# Antibody substitutions against a DUF4351 protein

The target is a DUF4351 domain-containing protein from Clostridium.

Target sequence: MGKAEEELRMTDLGKSLIQEEIEKRKAELLIKMLMQKFKKVSDEYKGKIKILPEETIELIATYIFELNSVEELEKYF

Starting antibody Fv, numbered sequentially along each chain: VH: EVQLVESGGGLVQPGGSLRLSCAASGFTVSNYRMHWVRQAPGKGLEWVASIASSQGSTYYADSVKGRFTISADTSKNTAYLQMNSLRAEDTAVYYCARTQFLDGLDYWGQGTLVTVSS VL: DIQMTQSPSSLSASVGDRVTITCRASQSIYFVLAWYQQKPGKAPKLLIYSADKLESGVPSRFSGSRSGTDFTLTISSLQPEDFATYYCQQHRYNPYTFGQGTKVEIK

A model of the two together, with the target as the first chain:
Amino acid sequence: MGKAEEELRMTDLGKSLIQEEIEKRKAELLIKMLMQKFKKVSDEYKGKIKILPEETIELIATYIFELNSVEELEKYF
Amino acid sequence: EVQLVESGGGLVQPGGSLRLSCAASGFTVSNYRMHWVRQAPGKGLEWVASIASSQGSTYYADSVKGRFTISADTSKNTAYLQMNSLRAEDTAVYYCARTQFLDGLDYWGQGTLVTVSS
Amino acid sequence: DIQMTQSPSSLSASVGDRVTITCRASQSIYFVLAWYQQKPGKAPKLLIYSADKLESGVPSRFSGSRSGTDFTLTISSLQPEDFATYYCQQHRYNPYTFGQGTKVEIK
Repeated sequence: MGKAEEELRMTDLGKSLIQEEIEKRKAELLIKMLMQKFKKVSDEYKGKIKILPEETIELIATYIFELNSVEELEKYF
Repeated sequence: EVQLVESGGGLVQPGGSLRLSCAASGFTVSNYRMHWVRQAPGKGLEWVASIASSQGSTYYADSVKGRFTISADTSKNTAYLQMNSLRAEDTAVYYCARTQFLDGLDYWGQGTLVTVSS
Repeated sequence: DIQMTQSPSSLSASVGDRVTITCRASQSIYFVLAWYQQKPGKAPKLLIYSADKLESGVPSRFSGSRSGTDFTLTISSLQPEDFATYYCQQHRYNPYTFGQGTKVEIK
């Protein structure tokens, strides 16, 4: 009981850590894409992007070619 | 002030052609995706076509593919819809509108009427 | 193609009523949905974009919400100028598609 329950909890913790890392990497990729398009992204905006929901990060990346400035992201934070 | 003004509508026989224009002011057409949306009399809205001239991308509704061509002339700040092989079901008010990014169609023209009748 | 099923097709309401209009997408469109108001003889006017964001200049009695593929436009207290036809639109996937509209009439 204790060993099987501990293994299950470690599996749940492992899944949570993997998902957190995936979200972090998607946010880091988006920041790189924004820097490539706009040359710079403020540290303030980098911080806001890193805490965005995964769905929002994916949509910003999908529509990045229609984004005219980094400041237009403000209404999505 | 952002404005969109459509022109070029009129009466045409089936199989005929018309070219619609959408003159934009207050913004640069190449910074936006330009759209044509039509509305048949007493009916709902139907998206027709879009262009992002900066990206060279165009998209069309299946009902108009091969017959309609959307284009833009950035030097005139104007989008166009070339309509060929017109059919009775193309009868509608044609609106020009713009989007960018995840935003909706935030500005619309007042529309131009196209009537296809024999 | 993504079908947007809008309901009801029409409704009658009094000034001051709370009005709710729904749209269901036939598949996920994320939050890439807009709501428009149209009065007779006029072009549509954007009310809500990205499912729940209020367009500049639109009164705060209008709001949007999302649950999965179900989207809702709410008018918290109907005003005389709100009698119009309302459309939802998805623009996540081509072809972009509109709901069939909801006509809001005075009771």

All structures here are computed, and every binding outcome is a prediction from them, not a measurement.

## The light-chain loops and heavy-chain CDR-H3

Round 1 makes light-chain Y30H and R92K. Following these substitutions, the target is predicted to be bound far worse than by the reference (the best design so far, initially the starting antibody). In CDR-L1, Y30 lies against target E55 and L59, while the backbone of R92, in CDR-L3, hydrogen-bonds to target Y63. The variant yields no reliable model of the complex, so its contacts cannot be read.

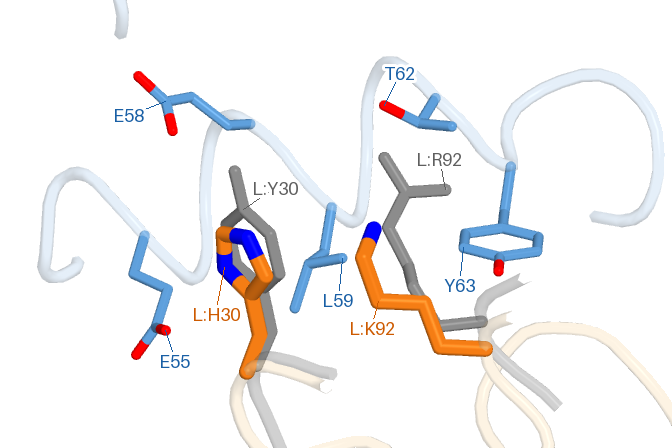
Light-chain Y30H and R92K near target E55, L59 and Y63, with old side chains gray, new ones orange and target residues blue. In every panel, a dashed line is a polar contact in that particular model; the text counts only contacts that most of the models share.

Round 2 tries light-chain F31V and Y49V. Relative to the reference, this pair is expected to bind far worse. F31 covers target T56, L59 and Y76, and the framework residue Y49 rests against target K75. The variant cannot be placed with confidence. Valine may be too short to replace these rings, though neither change is tested alone.

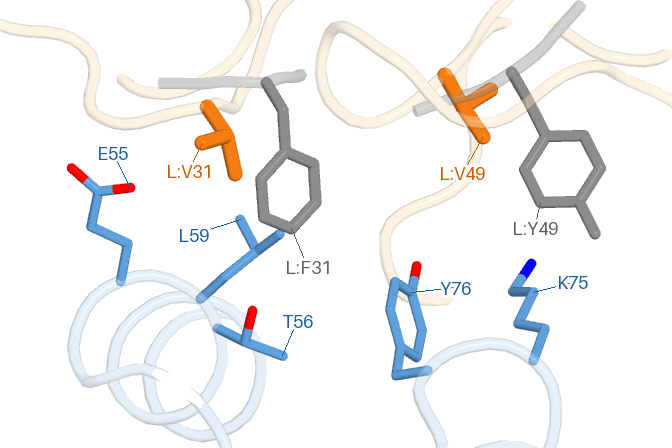
Light-chain F31V and Y49V with target T56, L59, K75 and Y76.

In round 3, heavy-chain F101V with light-chain Y30I appears to impair predicted binding severely. F101, in CDR-H3, nestles among target I60, Y63, L67, L73 and Y76, and its backbone hydrogen-bonds to target E66. No trustworthy complex emerges. Valine would probably leave much of this hydrophobic pocket empty, but Y30I may contribute too.

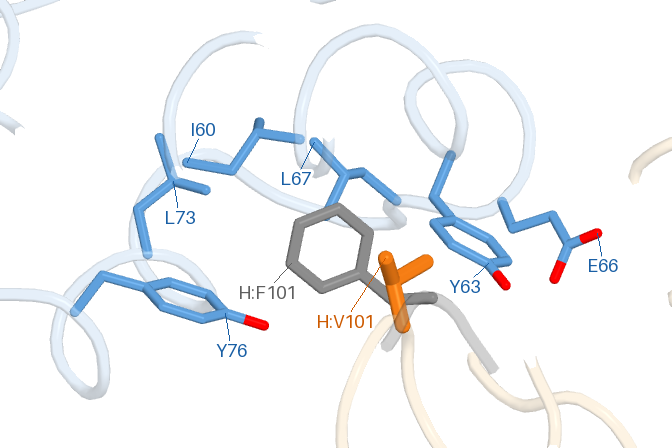
Heavy-chain F101V among target I60, Y63, L67, L73 and Y76.

In round 4, the light-chain Y49R and S50D variant's computed affinity sinks far below that of the reference. Y49 borders target K75, and S50, in CDR-L2, hydrogen-bonds to target Y76. The new binding geometry is uncertain. Arginine could repel the lysine, and aspartate may be costly to bury beside the tyrosine.

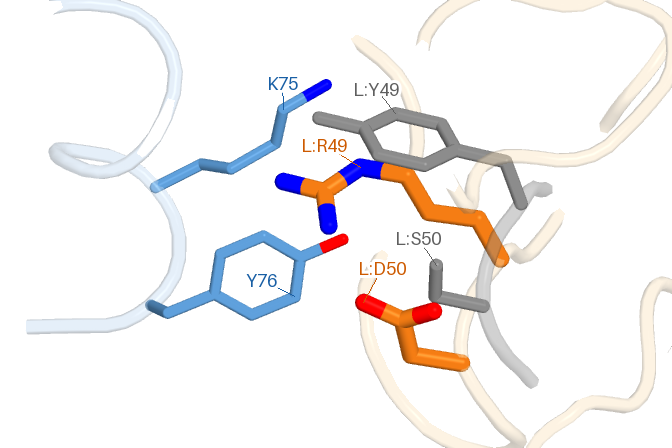
Light-chain Y49R and S50D beside target K75 and Y76.

If heavy-chain Y32R and L102H are made, as in round 5, the binder is expected to bind far worse. Y32, in CDR-H1, only grazes target N68, whereas L102 sits against target L59, Y63 and Y76. No dependable arrangement is found, but a polar histidine plausibly suits that greasy surface poorly.

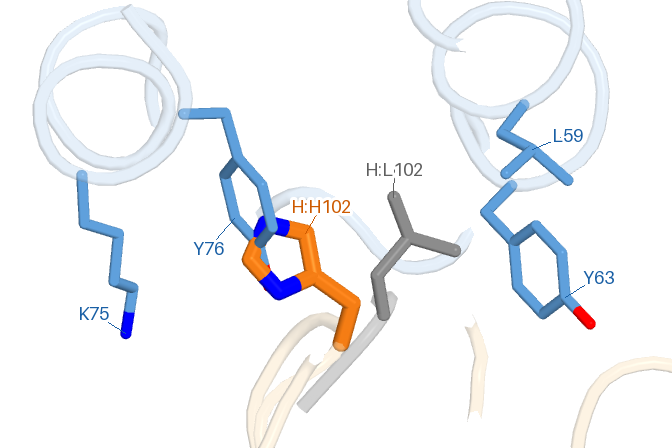
Heavy-chain L102H, laid onto the earlier design's pose, with target L59, Y63 and Y76.

Round 6 makes heavy-chain R33N and L102T, after which the target is predicted to be bound far more weakly. R33, in CDR-H1, forms a salt bridge with target E66 that neutral asparagine cannot reproduce, and threonine offers less nonpolar surface than leucine. Either could matter, and the model is too uncertain to say which.

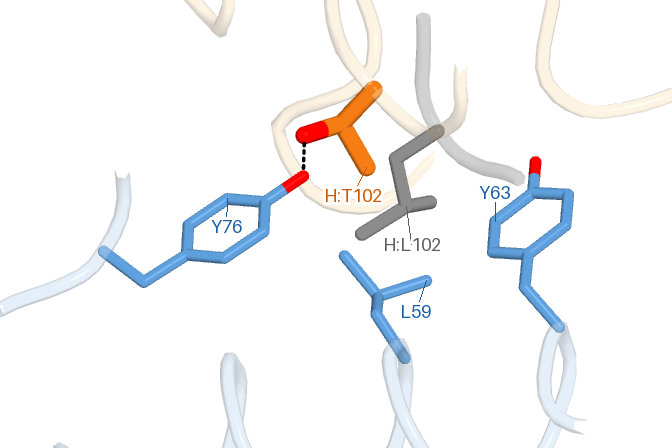
Heavy-chain L102T facing target L59, Y63 and Y76.

Round 7 tests light-chain K53V alone. Relative to the reference, it is modelled as binding far worse. K53, in CDR-L2, leans on target Y76, and the variant has no convincing placement. Lysine's long hydrocarbon stem can lie along an aromatic ring, and short, branched valine may lack the reach.

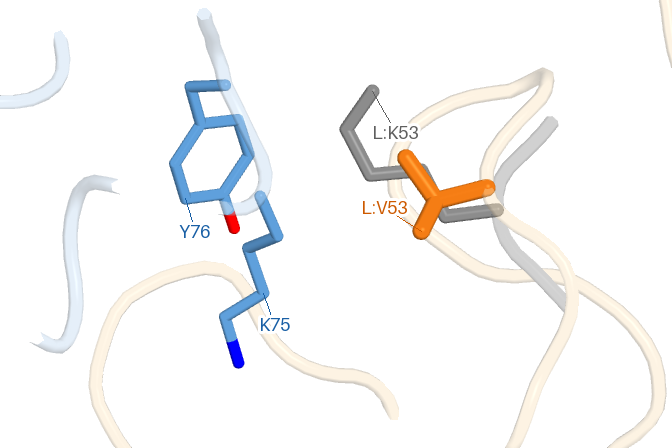
Light-chain K53V near target K75 and Y76.

## The heavy-chain loops and the light-chain rim

In round 8, heavy-chain M34I appears to leave predicted binding about unchanged. Neither methionine nor isoleucine at this CDR-H1 position keeps in contact with the target, which probably explains the indifference. The reference is still the starting antibody.

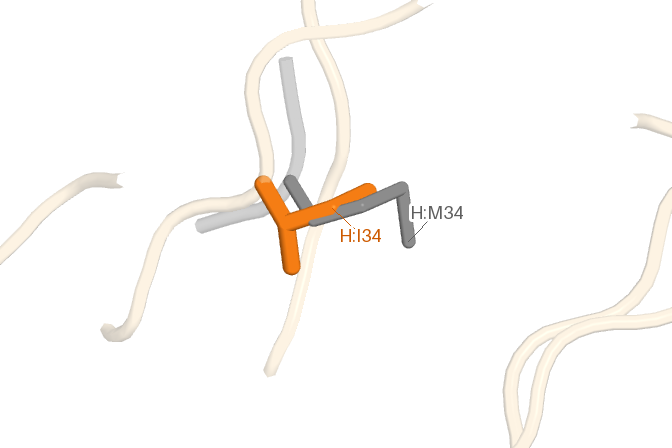
Heavy-chain M34I, with no target residue close enough to be drawn.

In round 9, the heavy-chain D103P variant's predicted affinity falls below that of the reference. D103, in CDR-H3, forms a salt bridge with target K75 and a hydrogen bond with target Y76. Proline merely touches K75. Hydrogen bonds from heavy-chain Q100 to target N68 and from the F101 backbone to target E66 also vanish, while light-chain R92 gains contact with target L59. Losing the carboxylate is the likeliest cost, though proline may also reshape the loop.

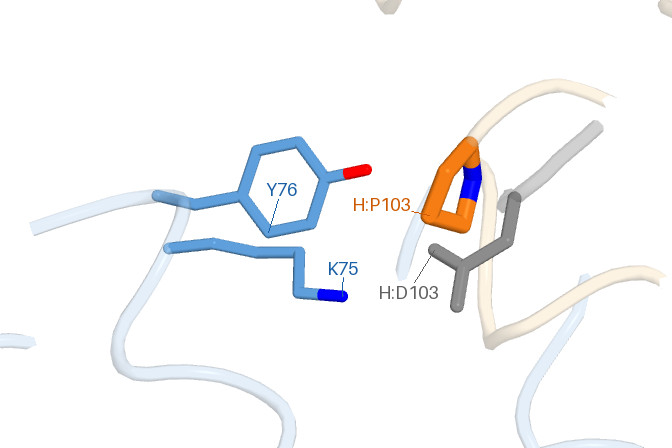
Heavy-chain D103P beside target K75 and Y76.

If heavy-chain A52F and L102M are made, as in round 10, the binder is predicted to bind better. A52, in CDR-H2, has no lasting target contact, but phenylalanine reaches target F65 and E66. Methionine keeps leucine's contacts with target L59, Y63 and Y76, and light-chain S50 settles against Y76. The Q100 and F101 hydrogen bonds lost in round 9 disappear here too, so they seem dispensable. Added nonpolar contact may explain the gain, though neither substitution can be credited alone. This design becomes the reference.

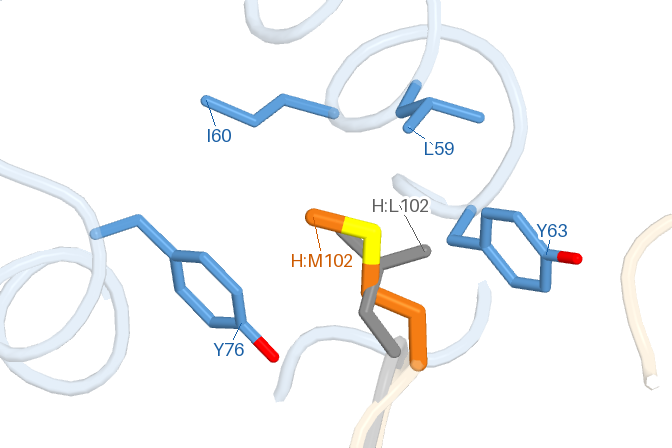
Heavy-chain L102M with target L59, I60, Y63 and Y76.

Round 11 introduces light-chain Y30P and Y49F. Following these substitutions, the target is expected to be bound better than by the reference. P30 keeps the contacts with target E55 and L59, and F49 still meets target K75 without a hydroxyl. The light-chain F31 backbone now hydrogen-bonds to E55, light-chain V32 reaches target Y63, and heavy-chain D103 fits more closely against K75. Proline may steady CDR-L1 in a useful shape, although the pair is not separated. Both substitutions are carried forward.

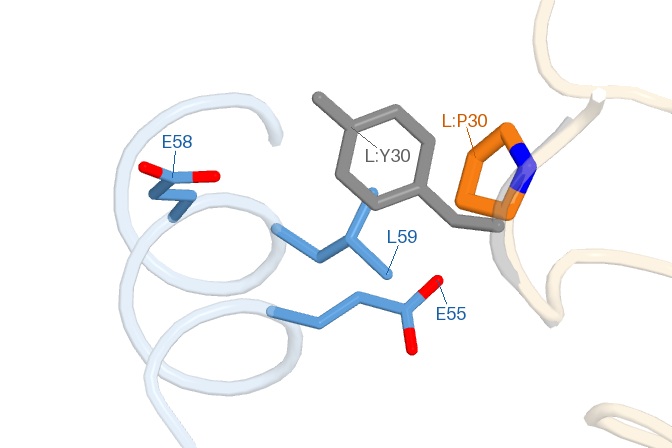
Light-chain Y30P near target E55, E58 and L59.

## Around target Y63 and Y76

Round 12 tests heavy-chain F101Y. Relative to the reference, it is predicted to bind far worse. Tyrosine keeps phenylalanine's pocket contacts, touches target E66 and adds a hydrogen bond to the backbone of target I60. However, heavy-chain D103 and light-chain F31 lose their snug fit against target Y76, and light-chain P30 leaves target E55. The pocket seems to accept the hydroxyl only by disturbing the surrounding interface, so a new hydrogen bond need not be a net gain.

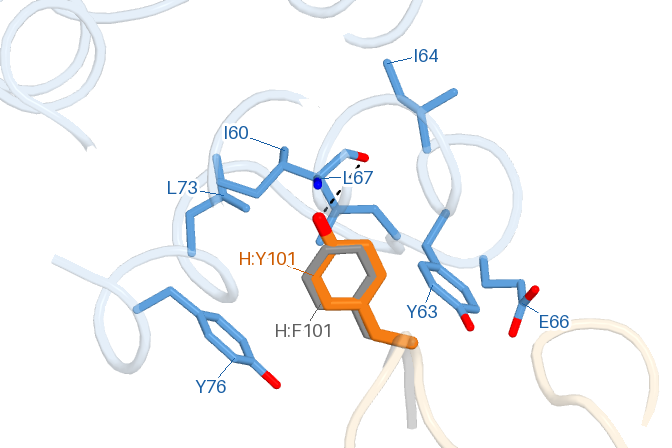
Heavy-chain F101Y among target I60, Y63, L67, L73 and Y76.

In round 13, heavy-chain M102P with D103I appears to weaken predicted binding greatly. Proline touches target K75 and Y76 but abandons L59 and Y63. Isoleucine touches K75 without the salt bridge or the hydrogen bond to Y76. Heavy-chain F101 slips from target I60 and L67 toward L59, and heavy-chain F52 loses target F65. Minor new contacts elsewhere apparently cannot make up for a displaced CDR-H3.

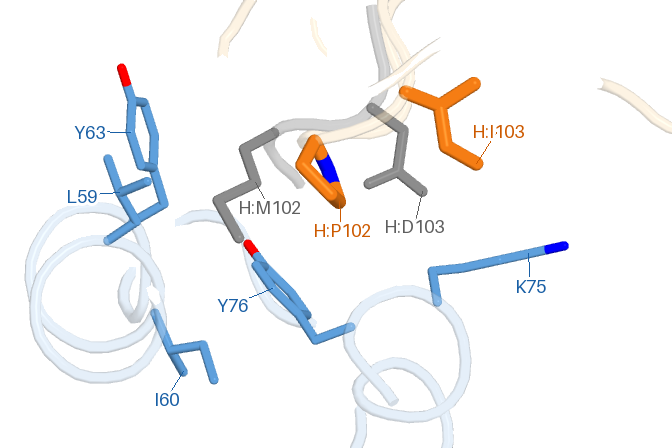
Heavy-chain M102P and D103I with target L59, Y63, K75 and Y76.

In round 14, the light-chain R92H variant's computed affinity rises above that of the reference. Arginine by now simply rests against target Y63, whereas histidine both touches it and hydrogen-bonds to it. Heavy-chain M102 also reaches target I60, although light-chain H91 loses its backbone hydrogen bond to Y63 and P30 loses target E55. A compact ring that can hydrogen-bond seems a better partner for this tyrosine than a long, flexible cation. H92 joins the reference.

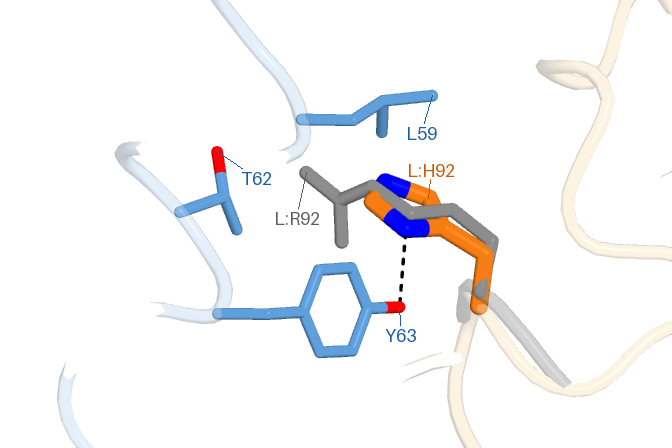
Light-chain R92H near target L59, T62 and Y63.

If light-chain F31I and H92R are made, as in round 15, the binder is expected to bind far worse. I31 keeps the backbone hydrogen bond to target E55 and the contact with L59, but no longer lies against E55, T56 or Y76. R92 gives up the hydrogen bond to target Y63. Light-chain F49 gains Y76 as S50 draws back from it, and heavy-chain M102 loses target I60. Reversing round 14 should cost something, and the size of the drop suggests that the F31 ring matters too.

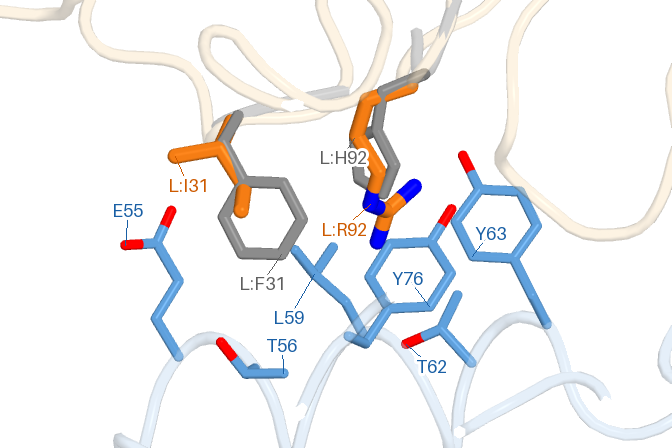
Light-chain F31I and H92R with target E55, T56, L59, Y63 and Y76.

## The heavy-chain edge by target F65, and CDR-L3

Round 16 makes heavy-chain Y32N and R33D, after which the target is predicted to be bound worse than by the reference. N32 loses a marginal contact with target N68, and D33 replaces the salt bridge to target E66 with a nearby like charge. Heavy-chain F52 and Q55 leave target F65, while heavy-chain S54 moves onto F65 and hydrogen-bonds to E66, as the F101 backbone does again. Repulsion is the likelier cause, though it is not isolated.

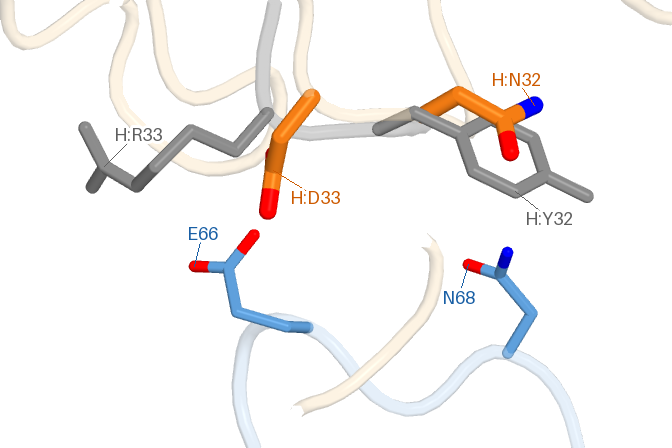
Heavy-chain R33D and Y32N near target E66 and N68.

Round 17 tries heavy-chain Q55Y, which is modelled as binding about as well as the reference. Both glutamine and tyrosine at this CDR-H2 position lie against target F65, while light-chain F31 loses touch with target Y76. The ring seems to offer no net benefit, and Q55 stays.

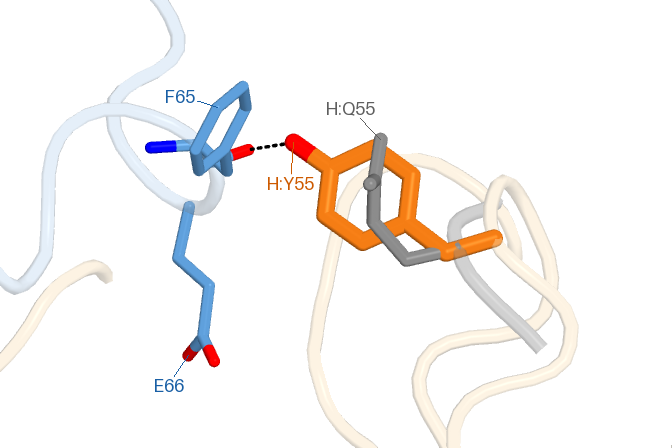
Heavy-chain Q55Y beside target F65 and E66.

In round 18, heavy-chain Q55N with light-chain H92K appears to impair predicted binding severely. The shorter N55 no longer holds target F65. K92 touches target L59 and Y63 but lacks histidine's hydrogen bond. Light-chain H91 regains its backbone bond to Y63 and P30 returns to target E55, yet heavy-chain M102 loses target I60 and light-chain S50 loosens from target Y76. Either substitution may be responsible, and neither is kept.

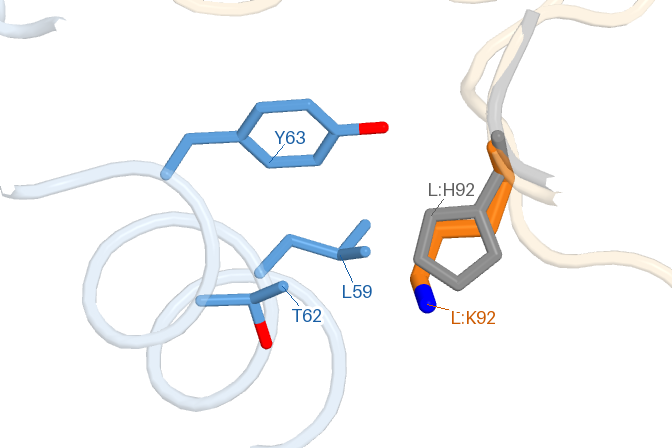
Light-chain H92K near target L59, T62 and Y63.

## What this target wants

The best design is the round 14 reference, carrying heavy-chain A52F and L102M and light-chain Y30P, Y49F and R92H. Its modelled interface is confident, and it is predicted to bind far better than the starting antibody.

Its sequence: VH: EVQLVESGGGLVQPGGSLRLSCAASGFTVSNYRMHWVRQAPGKGLEWVASIFSSQGSTYYADSVKGRFTISADTSKNTAYLQMNSLRAEDTAVYYCARTQFMDGLDYWGQGTLVTVSS VL: DIQMTQSPSSLSASVGDRVTITCRASQSIPFVLAWYQQKPGKAPKLLIFSADKLESGVPSRFSGSRSGTDFTLTISSLQPEDFATYYCQQHHYNPYTFGQGTKVEIK

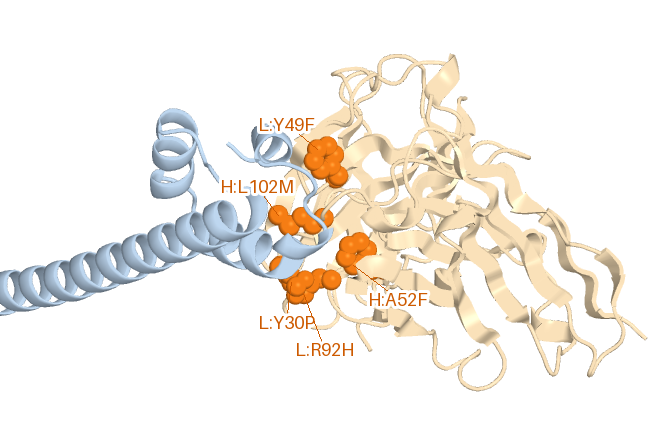
The final complex, with the target pale blue, the binder pale orange and side chains that differ from the start as orange spheres.

The predictions favor nonpolar cover for the target's helical surface around L59, I60, Y63, L73 and Y76. Heavy-chain 101 does best with phenylalanine, and heavy-chain 102 with a long nonpolar side chain such as methionine. On the light chain, they favor phenylalanine at 31, histidine at 92 against target Y63, and S50 and K53 beside target Y76. Phenylalanines at heavy-chain 52 and light-chain 49, and proline at light-chain 30, are supported only as parts of pairs.

Around this core, the predictions favor complementary charges: heavy-chain R33 for target E66 and D103 for target K75. Light-chain R66 also pairs with target E55, but is untested. Heavy-chain 55 accepts glutamine or tyrosine.

The models argue against a hydroxyl on heavy-chain F101, proline at heavy-chain 103 and valine at light-chain 53. With less certainty, since these changes come in pairs, they discourage replacing interface rings with branched aliphatic residues, putting polar residues or proline at heavy-chain 102, and placing an acid opposite target E66.